Student: The target is a DUF3572 domain-containing protein from Hyphomicrobiales, or possibly one domain of it: MALLRGKSSLTKQEAEMIGVAGLSYLASDPERIGRFLAVTGLGPENVRAAARDPSFLPALLDHLLANEKELVAFAEEMNLDPARVRTARDVLSPPVVL

The starting binder is a nanobody: QVQLQESGGGLVQAGGSLRLSCAASGHTSSLNAMGWFRQAPGKEREFVGAIFLEFDYTSYADSVKDRFTISRDNAKNTVYLEMNNLKPEDTAVYYCAALDKSNKGGLSLDNFNYWGQGTQVTVSS

A model of the two together, with the target as the first chain:
């Protein structure tokens, strides 16, 4: 059983690395990336430019988080606790005032 | 297996600009990301910025993000740090660093596998 990195926070840079890993995970399989691109309306040629938008990685992580089978597969491939993917998504959002 | 060589450091006046280069050699196809860290005297090494090589996604520390730009020349295996509007507090040794694709257990920037020797940047008032 992999040791859970049960720390409650990530740096912004760590969260971004998880987000970029998520993009690589999706891009490795035409069906995976195709579903994401269909939802976002992007073509594959636009991904680099779209990745510069601060909403891009949060949206990609939301896509993974919305499908538990895919989330678990991504987390397993990256040797990550699925909970850290949620943490990364939250870190990449703007601060929320209660 | 990967060697990193920084260049372009020097003395510059506050408000000025400087461009650092980091040339990678060796097994560079194994790299996931390249980036920059800096260390001022008496301080811990801190993240400046990085570029993820597959999609050219760039990330910056908040203290530099509207002043510094990372770019790369894939044909030369070289990453650049363009530093504008420099301040005395930017004075530090700047290190190039690279993350290997094989490092699946660590996506944190603390897991950078390869480091250059550093290049001095001094910003005078």

How does it sit on the target?

Tutor: Every structure and outcome here is inferred by computation, not measured. Numbering runs sequentially along each chain, without an antibody scheme.

The nanobody meets a mostly helical surface, chiefly through its CDR2 loop. Its Phe52, Phe55 and Tyr57 lie against the helices, Glu54 hydrogen-bonds to target Ser24 and Arg48, Asp56 forms a salt bridge with that arginine, and Tyr57 and Ser59 hydrogen-bond to target Glu16. Framework residues Phe47, Tyr60 and Asp62 meet the target around Lys12 and Gln13, and Leu99 in CDR3 touches target Met17. This is our initial parent sequence, the running best against which each mutant is compared.

Student: What happens on changing the binder's tyrosine 57 to methionine?

Tutor: That mutant comes out behind in the prediction. Tyrosine rests against target Glu16, Val20, Ala51 and Leu57 while hydrogen-bonding to the glutamate. Methionine is hydrophobic but has neither ring nor hydroxyl, which may be why the mutant has no reliable placement.

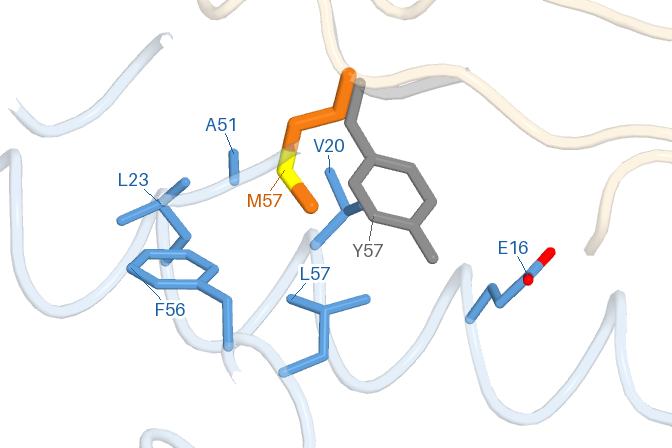
Tyrosine 57 to methionine, with the old side chain gray, the new one orange, and target residues including Glu16, Val20 and Ala51 blue. Each close-up shows one of several predicted models, with close polar atoms joined by dashes; the text counts only contacts that most of the models share.

Student: And tyrosine 57 to isoleucine?

Tutor: It also falls behind, with an uncertain pose. A short, branched side chain probably cannot span both the target's nonpolar patch and its Glu16.

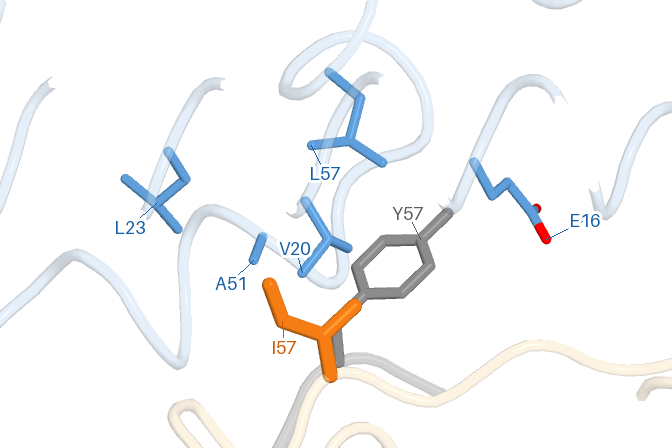
Tyrosine 57 to isoleucine beside target Glu16, Val20, Ala51 and Leu57.

Student: What about phenylalanine 52 to tryptophan?

Tutor: The prediction puts it about level, so the parent sequence stays. Phenylalanine touches target Met17 and Val20, whereas tryptophan keeps only Val20 and the binder shifts. Binder Leu107 gains target Ala21, but Glu54 loses its hydrogen bond to target Ser24, and Tyr57 leaves target Ala51. The gains and losses may roughly cancel.

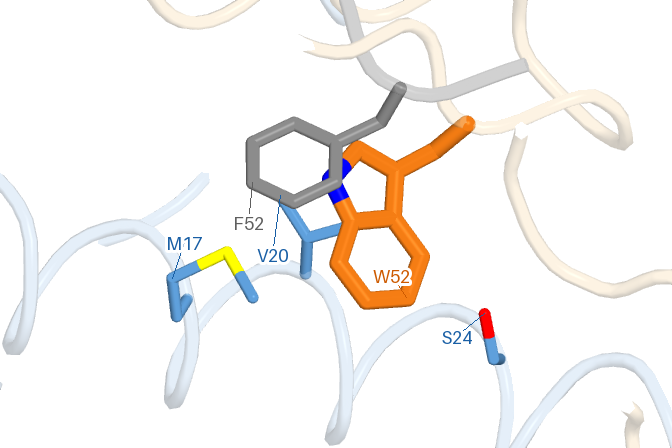
Phenylalanine 52 to tryptophan near target Met17, Val20 and Ser24.

Student: And phenylalanine 52 to lysine?

Tutor: This one comes out far behind, and no trustworthy pose emerges. Placing a charge against the target's nonpolar Met17 and Val20 is probably costly, since it would shed water without gaining a partner.

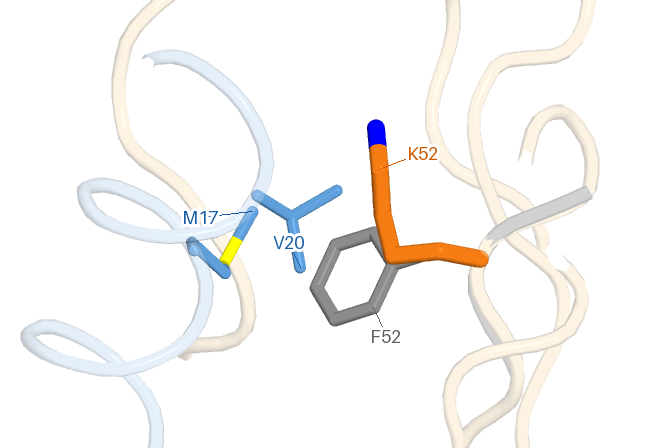
Phenylalanine 52 to lysine, overlaid on the parent's pose, with target Met17 and Val20.

Student: How does threonine 58 to valine fare?

Tutor: It comes out about even and is not kept. Neither residue at this CDR2 position holds a steady contact with the target. Elsewhere, binder Asp56 gains a salt bridge to target Arg52, while Tyr57 loses touch with target Ala51.

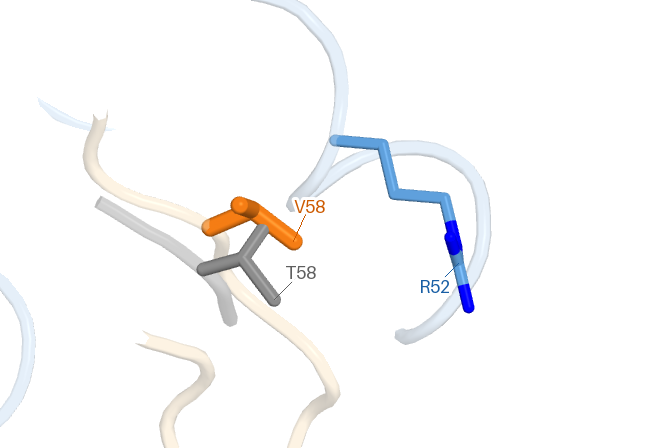
Threonine 58 to valine, shown with target Arg52.

Student: What does phenylalanine 55 to glutamine do?

Tutor: It roughly ties with the parent sequence, which stays. The ring lies against target Leu23 and Ser24. Glutamine touches target Val20 and Leu23 and hydrogen-bonds to Ser24, while binder Glu54 loses its own bond to that serine. The site seems to accept a polar group that finds a partner.

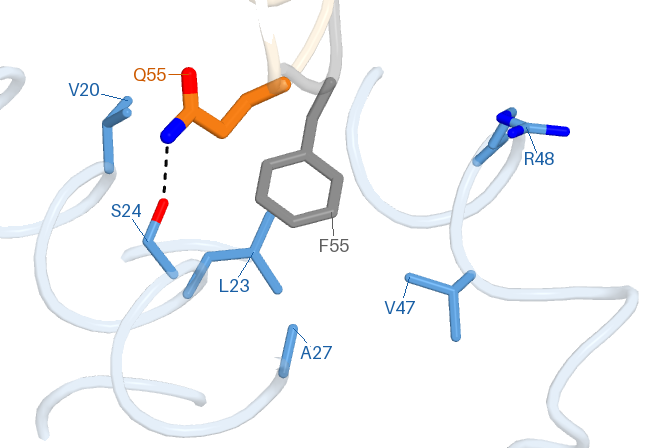
Phenylalanine 55 to glutamine among target residues including Val20, Leu23 and Ser24.

Student: What about tyrosine 57 to serine?

Tutor: The mutant lands far behind in the prediction and cannot be placed reliably. Serine keeps a hydroxyl, but is probably too short to carry it to target Glu16 or to cover Val20, Ala51 and Leu57.

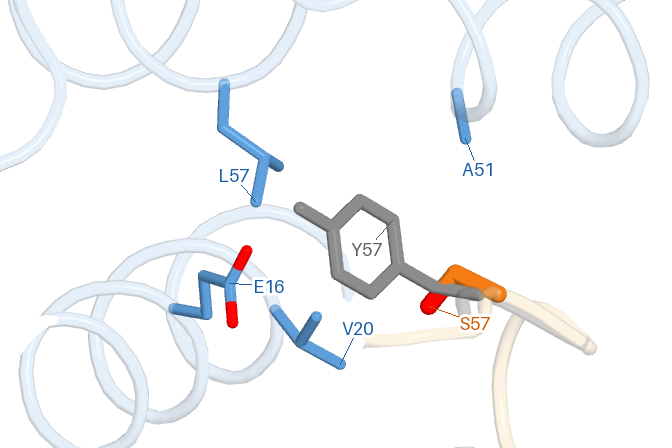
Tyrosine 57 to serine, overlaid on the parent's pose, with target Glu16, Val20, Ala51 and Leu57.

Student: And phenylalanine 55 to leucine?

Tutor: It comes out behind. The pose is too uncertain to say what replaces the ring's contacts with target Leu23 and Ser24. Since glutamine is tolerated, shape may matter more here than hydrophobicity.

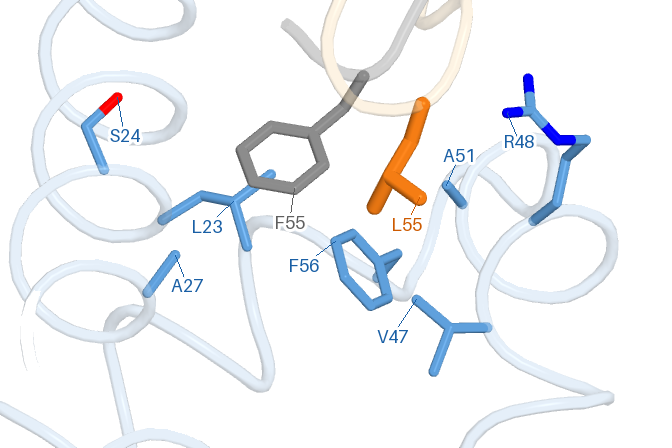
Phenylalanine 55 to leucine near target Leu23, Ser24 and Val47.

Student: What comes of asparagine 32 to methionine, in CDR1?

Tutor: This mutant comes out ahead in the prediction and becomes the parent sequence. Asparagine makes no lasting contact, but methionine reaches target Ala21, and binder Phe55 picks up target Val47. A longer, flexible, nonpolar side chain plausibly extends the hydrophobic interface along the helix.

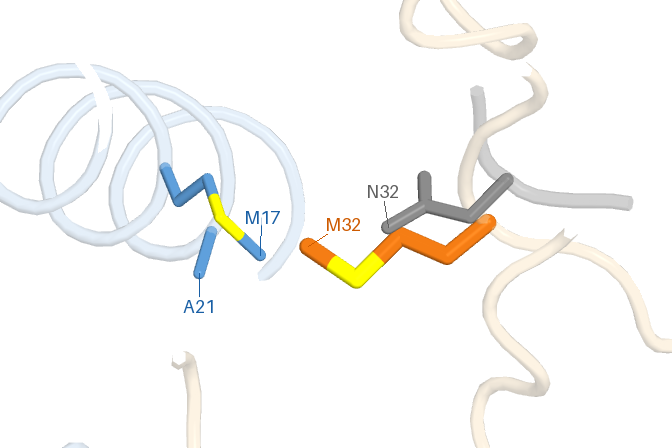
Asparagine 32 to methionine beside target Met17 and Ala21.

Student: On that parent, what about tyrosine 57 to isoleucine together with leucine 109 to glutamate?

Tutor: The pair falls far behind, with no dependable pose. In the parent, Tyr57 holds its original contacts, and Leu109 in CDR3 rests against target Gln13 and Met17. Isoleucine alone already trails on the earlier parent, and a charge beside Met17 may add to the harm, but their shares cannot be separated.

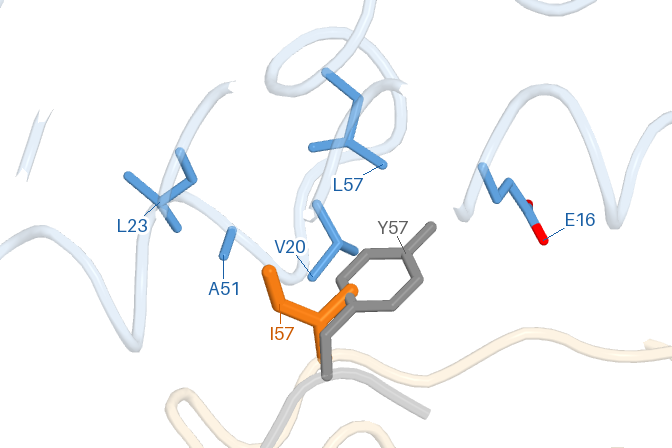
Tyrosine 57 to isoleucine in the double mutant, with target Glu16, Val20 and Leu57.

Student: And aspartate 56 to asparagine with tyrosine 57 to arginine?

Tutor: The prediction puts that far behind too, and leaves the pose unresolved. Neutral asparagine cannot keep the salt bridge to target Arg48, and arginine brings a charge to the largely nonpolar patch that tyrosine covers. Either or both could be responsible.

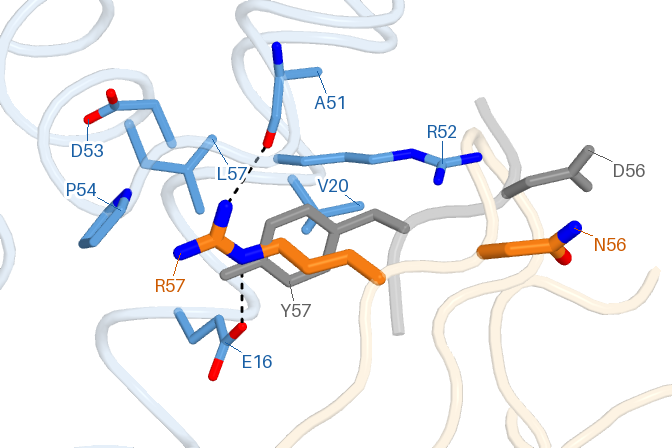
Aspartate 56 to asparagine and tyrosine 57 to arginine, near target Glu16, Val20, Ala51 and Arg52.

Student: How about tyrosine 57 to leucine?

Tutor: It comes out far behind, again without a credible placement. Hydrophobic bulk alone seems insufficient. Tyrosine's advantage probably lies in combining a flat ring for target Val20, Ala51 and Leu57 with a hydrogen bond to Glu16.

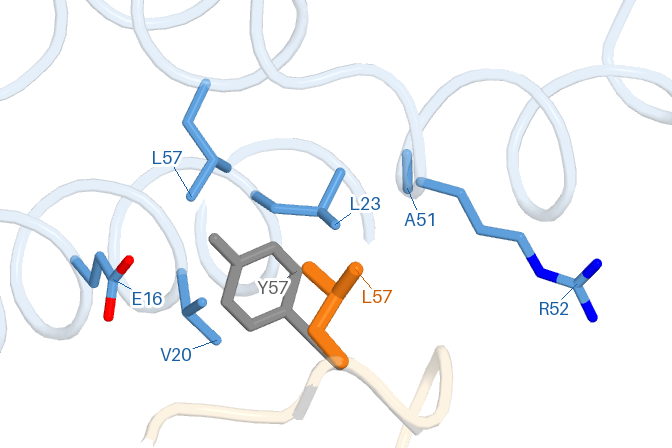
Tyrosine 57 to leucine beside target Glu16, Val20, Ala51 and Leu57.

Student: What happens with leucine 109 to serine?

Tutor: That mutant trails by a wide margin in the prediction. Leucine leans on target Gln13 and Met17, while the small, polar serine holds no steady contact. As a lone substitution, it suggests that this CDR3 packing matters in its own right.

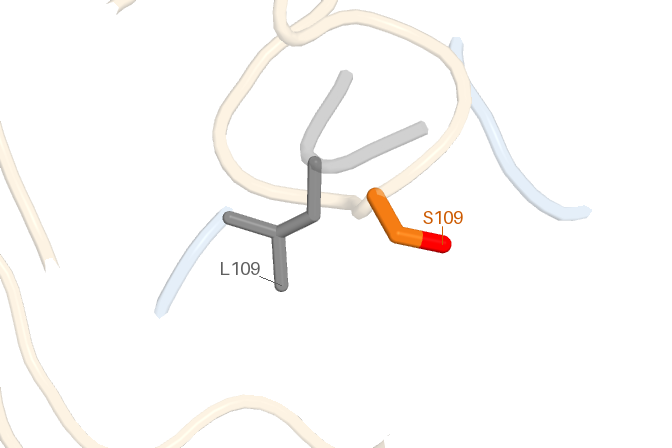
Leucine 109 to serine, with the parent binder overlaid on the new pose and no target residue near enough to draw.

Student: And phenylalanine 55 to leucine, now with Met32 present?

Tutor: It again comes out behind. Here phenylalanine touches target Leu23 and Val47 and makes a backbone hydrogen bond to Arg48. Leucine touches Leu23, Arg48 and Ala51, but lacks that bond and the Val47 contact. Its branched shape may fit less well than a flat ring.

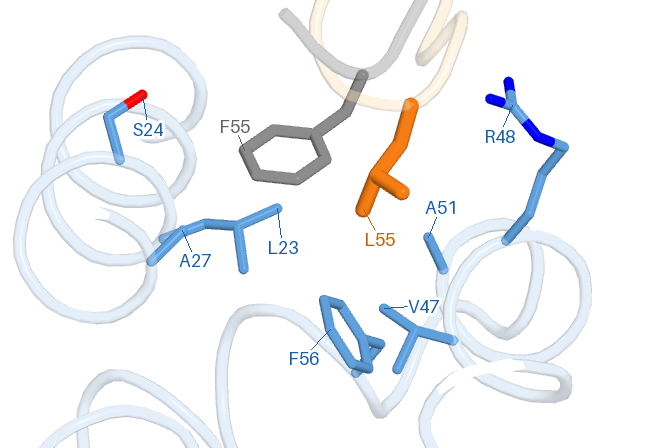
Phenylalanine 55 to leucine among target Leu23, Val47, Arg48 and Ala51.

Student: What about serine 59 to aspartate?

Tutor: The prediction places it far behind, with no settled pose. Serine hydrogen-bonds to target Glu16. Aspartate would replace that donor with a negative charge, which probably repels the glutamate.

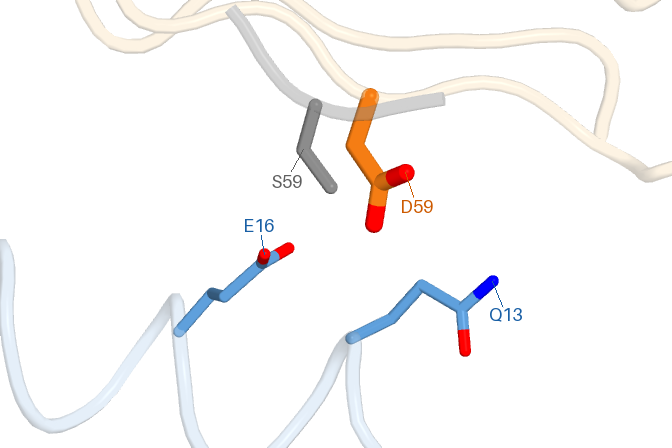
Serine 59 to aspartate beside target Gln13 and Glu16.

Student: How does threonine 58 to leucine do?

Tutor: It comes out ahead, and Leu58 joins Met32 in the parent sequence. Threonine only grazes target Arg52, leucine has no stable contact, and binder Phe55 loses target Val47. The contacts do not explain this gain.

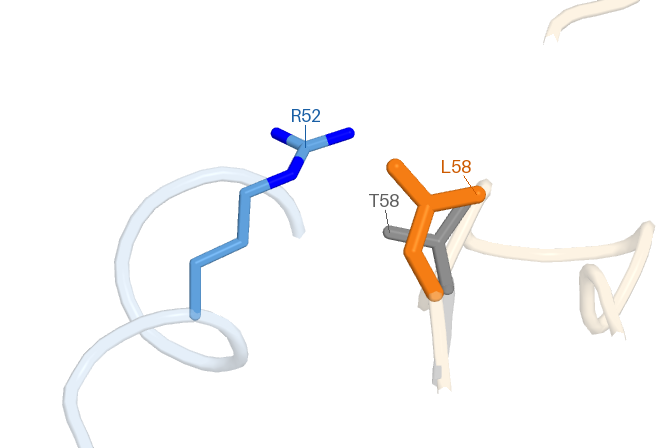
Threonine 58 to leucine, shown with target Arg52.

Student: And phenylalanine 52 to glycine with glycine 106 to asparagine?

Tutor: Together they come out ahead in the prediction, and both are kept. Position 52 gives up its packing against target Met17 and Val20, with glycine just brushing the valine. In CDR3, Gly106 only skims target Met78 and Asn79, whereas Asn106 lies against target Arg84 and makes a backbone hydrogen bond to it.

Binder Met32 also gains target Ser24 and Met78, and binder Ala50 meets target Met17. Hydrogen bonds are lost from binder Glu54 to target Ser24 and Arg48, and from binder Lys104 to target Asn79. Removing the ring may let its neighbours settle closer, but neither substitution can be credited alone.

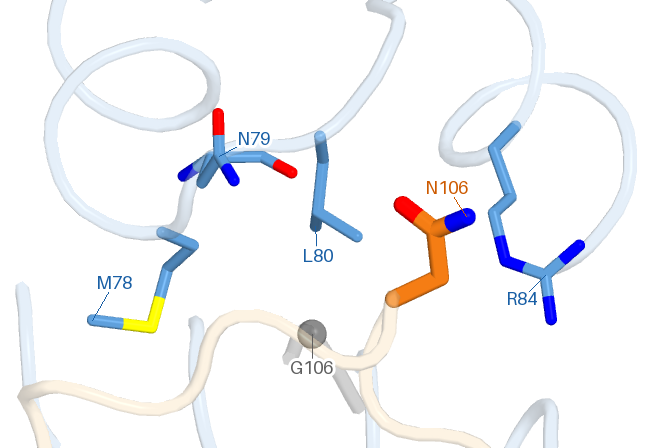
Glycine 106 to asparagine, with target Met78, Asn79, Leu80 and Arg84.

Student: Which design is best overall?

Tutor: The one carrying Met32, Gly52, Leu58 and Asn106, which comes out far ahead of the start and has a confidently predicted interface: QVQLQESGGGLVQAGGSLRLSCAASGHTSSLMAMGWFRQAPGKEREFVGAIGLEFDYLSYADSVKDRFTISRDNAKNTVYLEMNNLKPEDTAVYYCAALDKSNKGNLSLDNFNYWGQGTQVTVSS

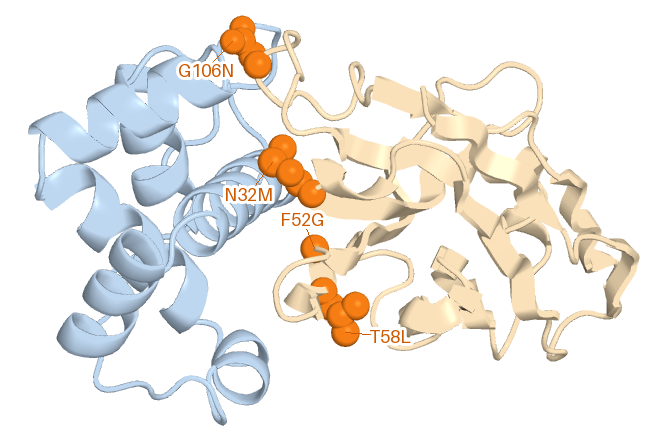
The whole final complex, with the target pale blue, the binder pale orange and side chains that differ from the start as orange spheres.

Student: So what does this target want from a binder?

Tutor: The predictions favor tyrosine at binder position 57, covering target Val20, Ala51 and Leu57 while bonding to Glu16, and a small hydrogen-bond donor at 59 for the same glutamate. They favor nonpolar side chains on the flanks: methionine at 32 against target Ala21, Ser24 and Met78, and leucine at 109, which ends up against target Gln13 and Glu14. At 55, beside target Leu23, phenylalanine serves and glutamine is tolerated.

The best design also keeps Asp56 paired with target Arg48, covers target Met17 with Ala50 and Phe112, and sets Leu107 against target Ile18 and Leu80, though no mutant isolates those roles. Gly52 and Asn106 are favored as a pair, and Leu58 for no evident reason.

The predictions argue against replacing Tyr57 with aliphatic or small residues, and against leucine at 55, lysine at 52, serine at 109 or a negative charge at 59.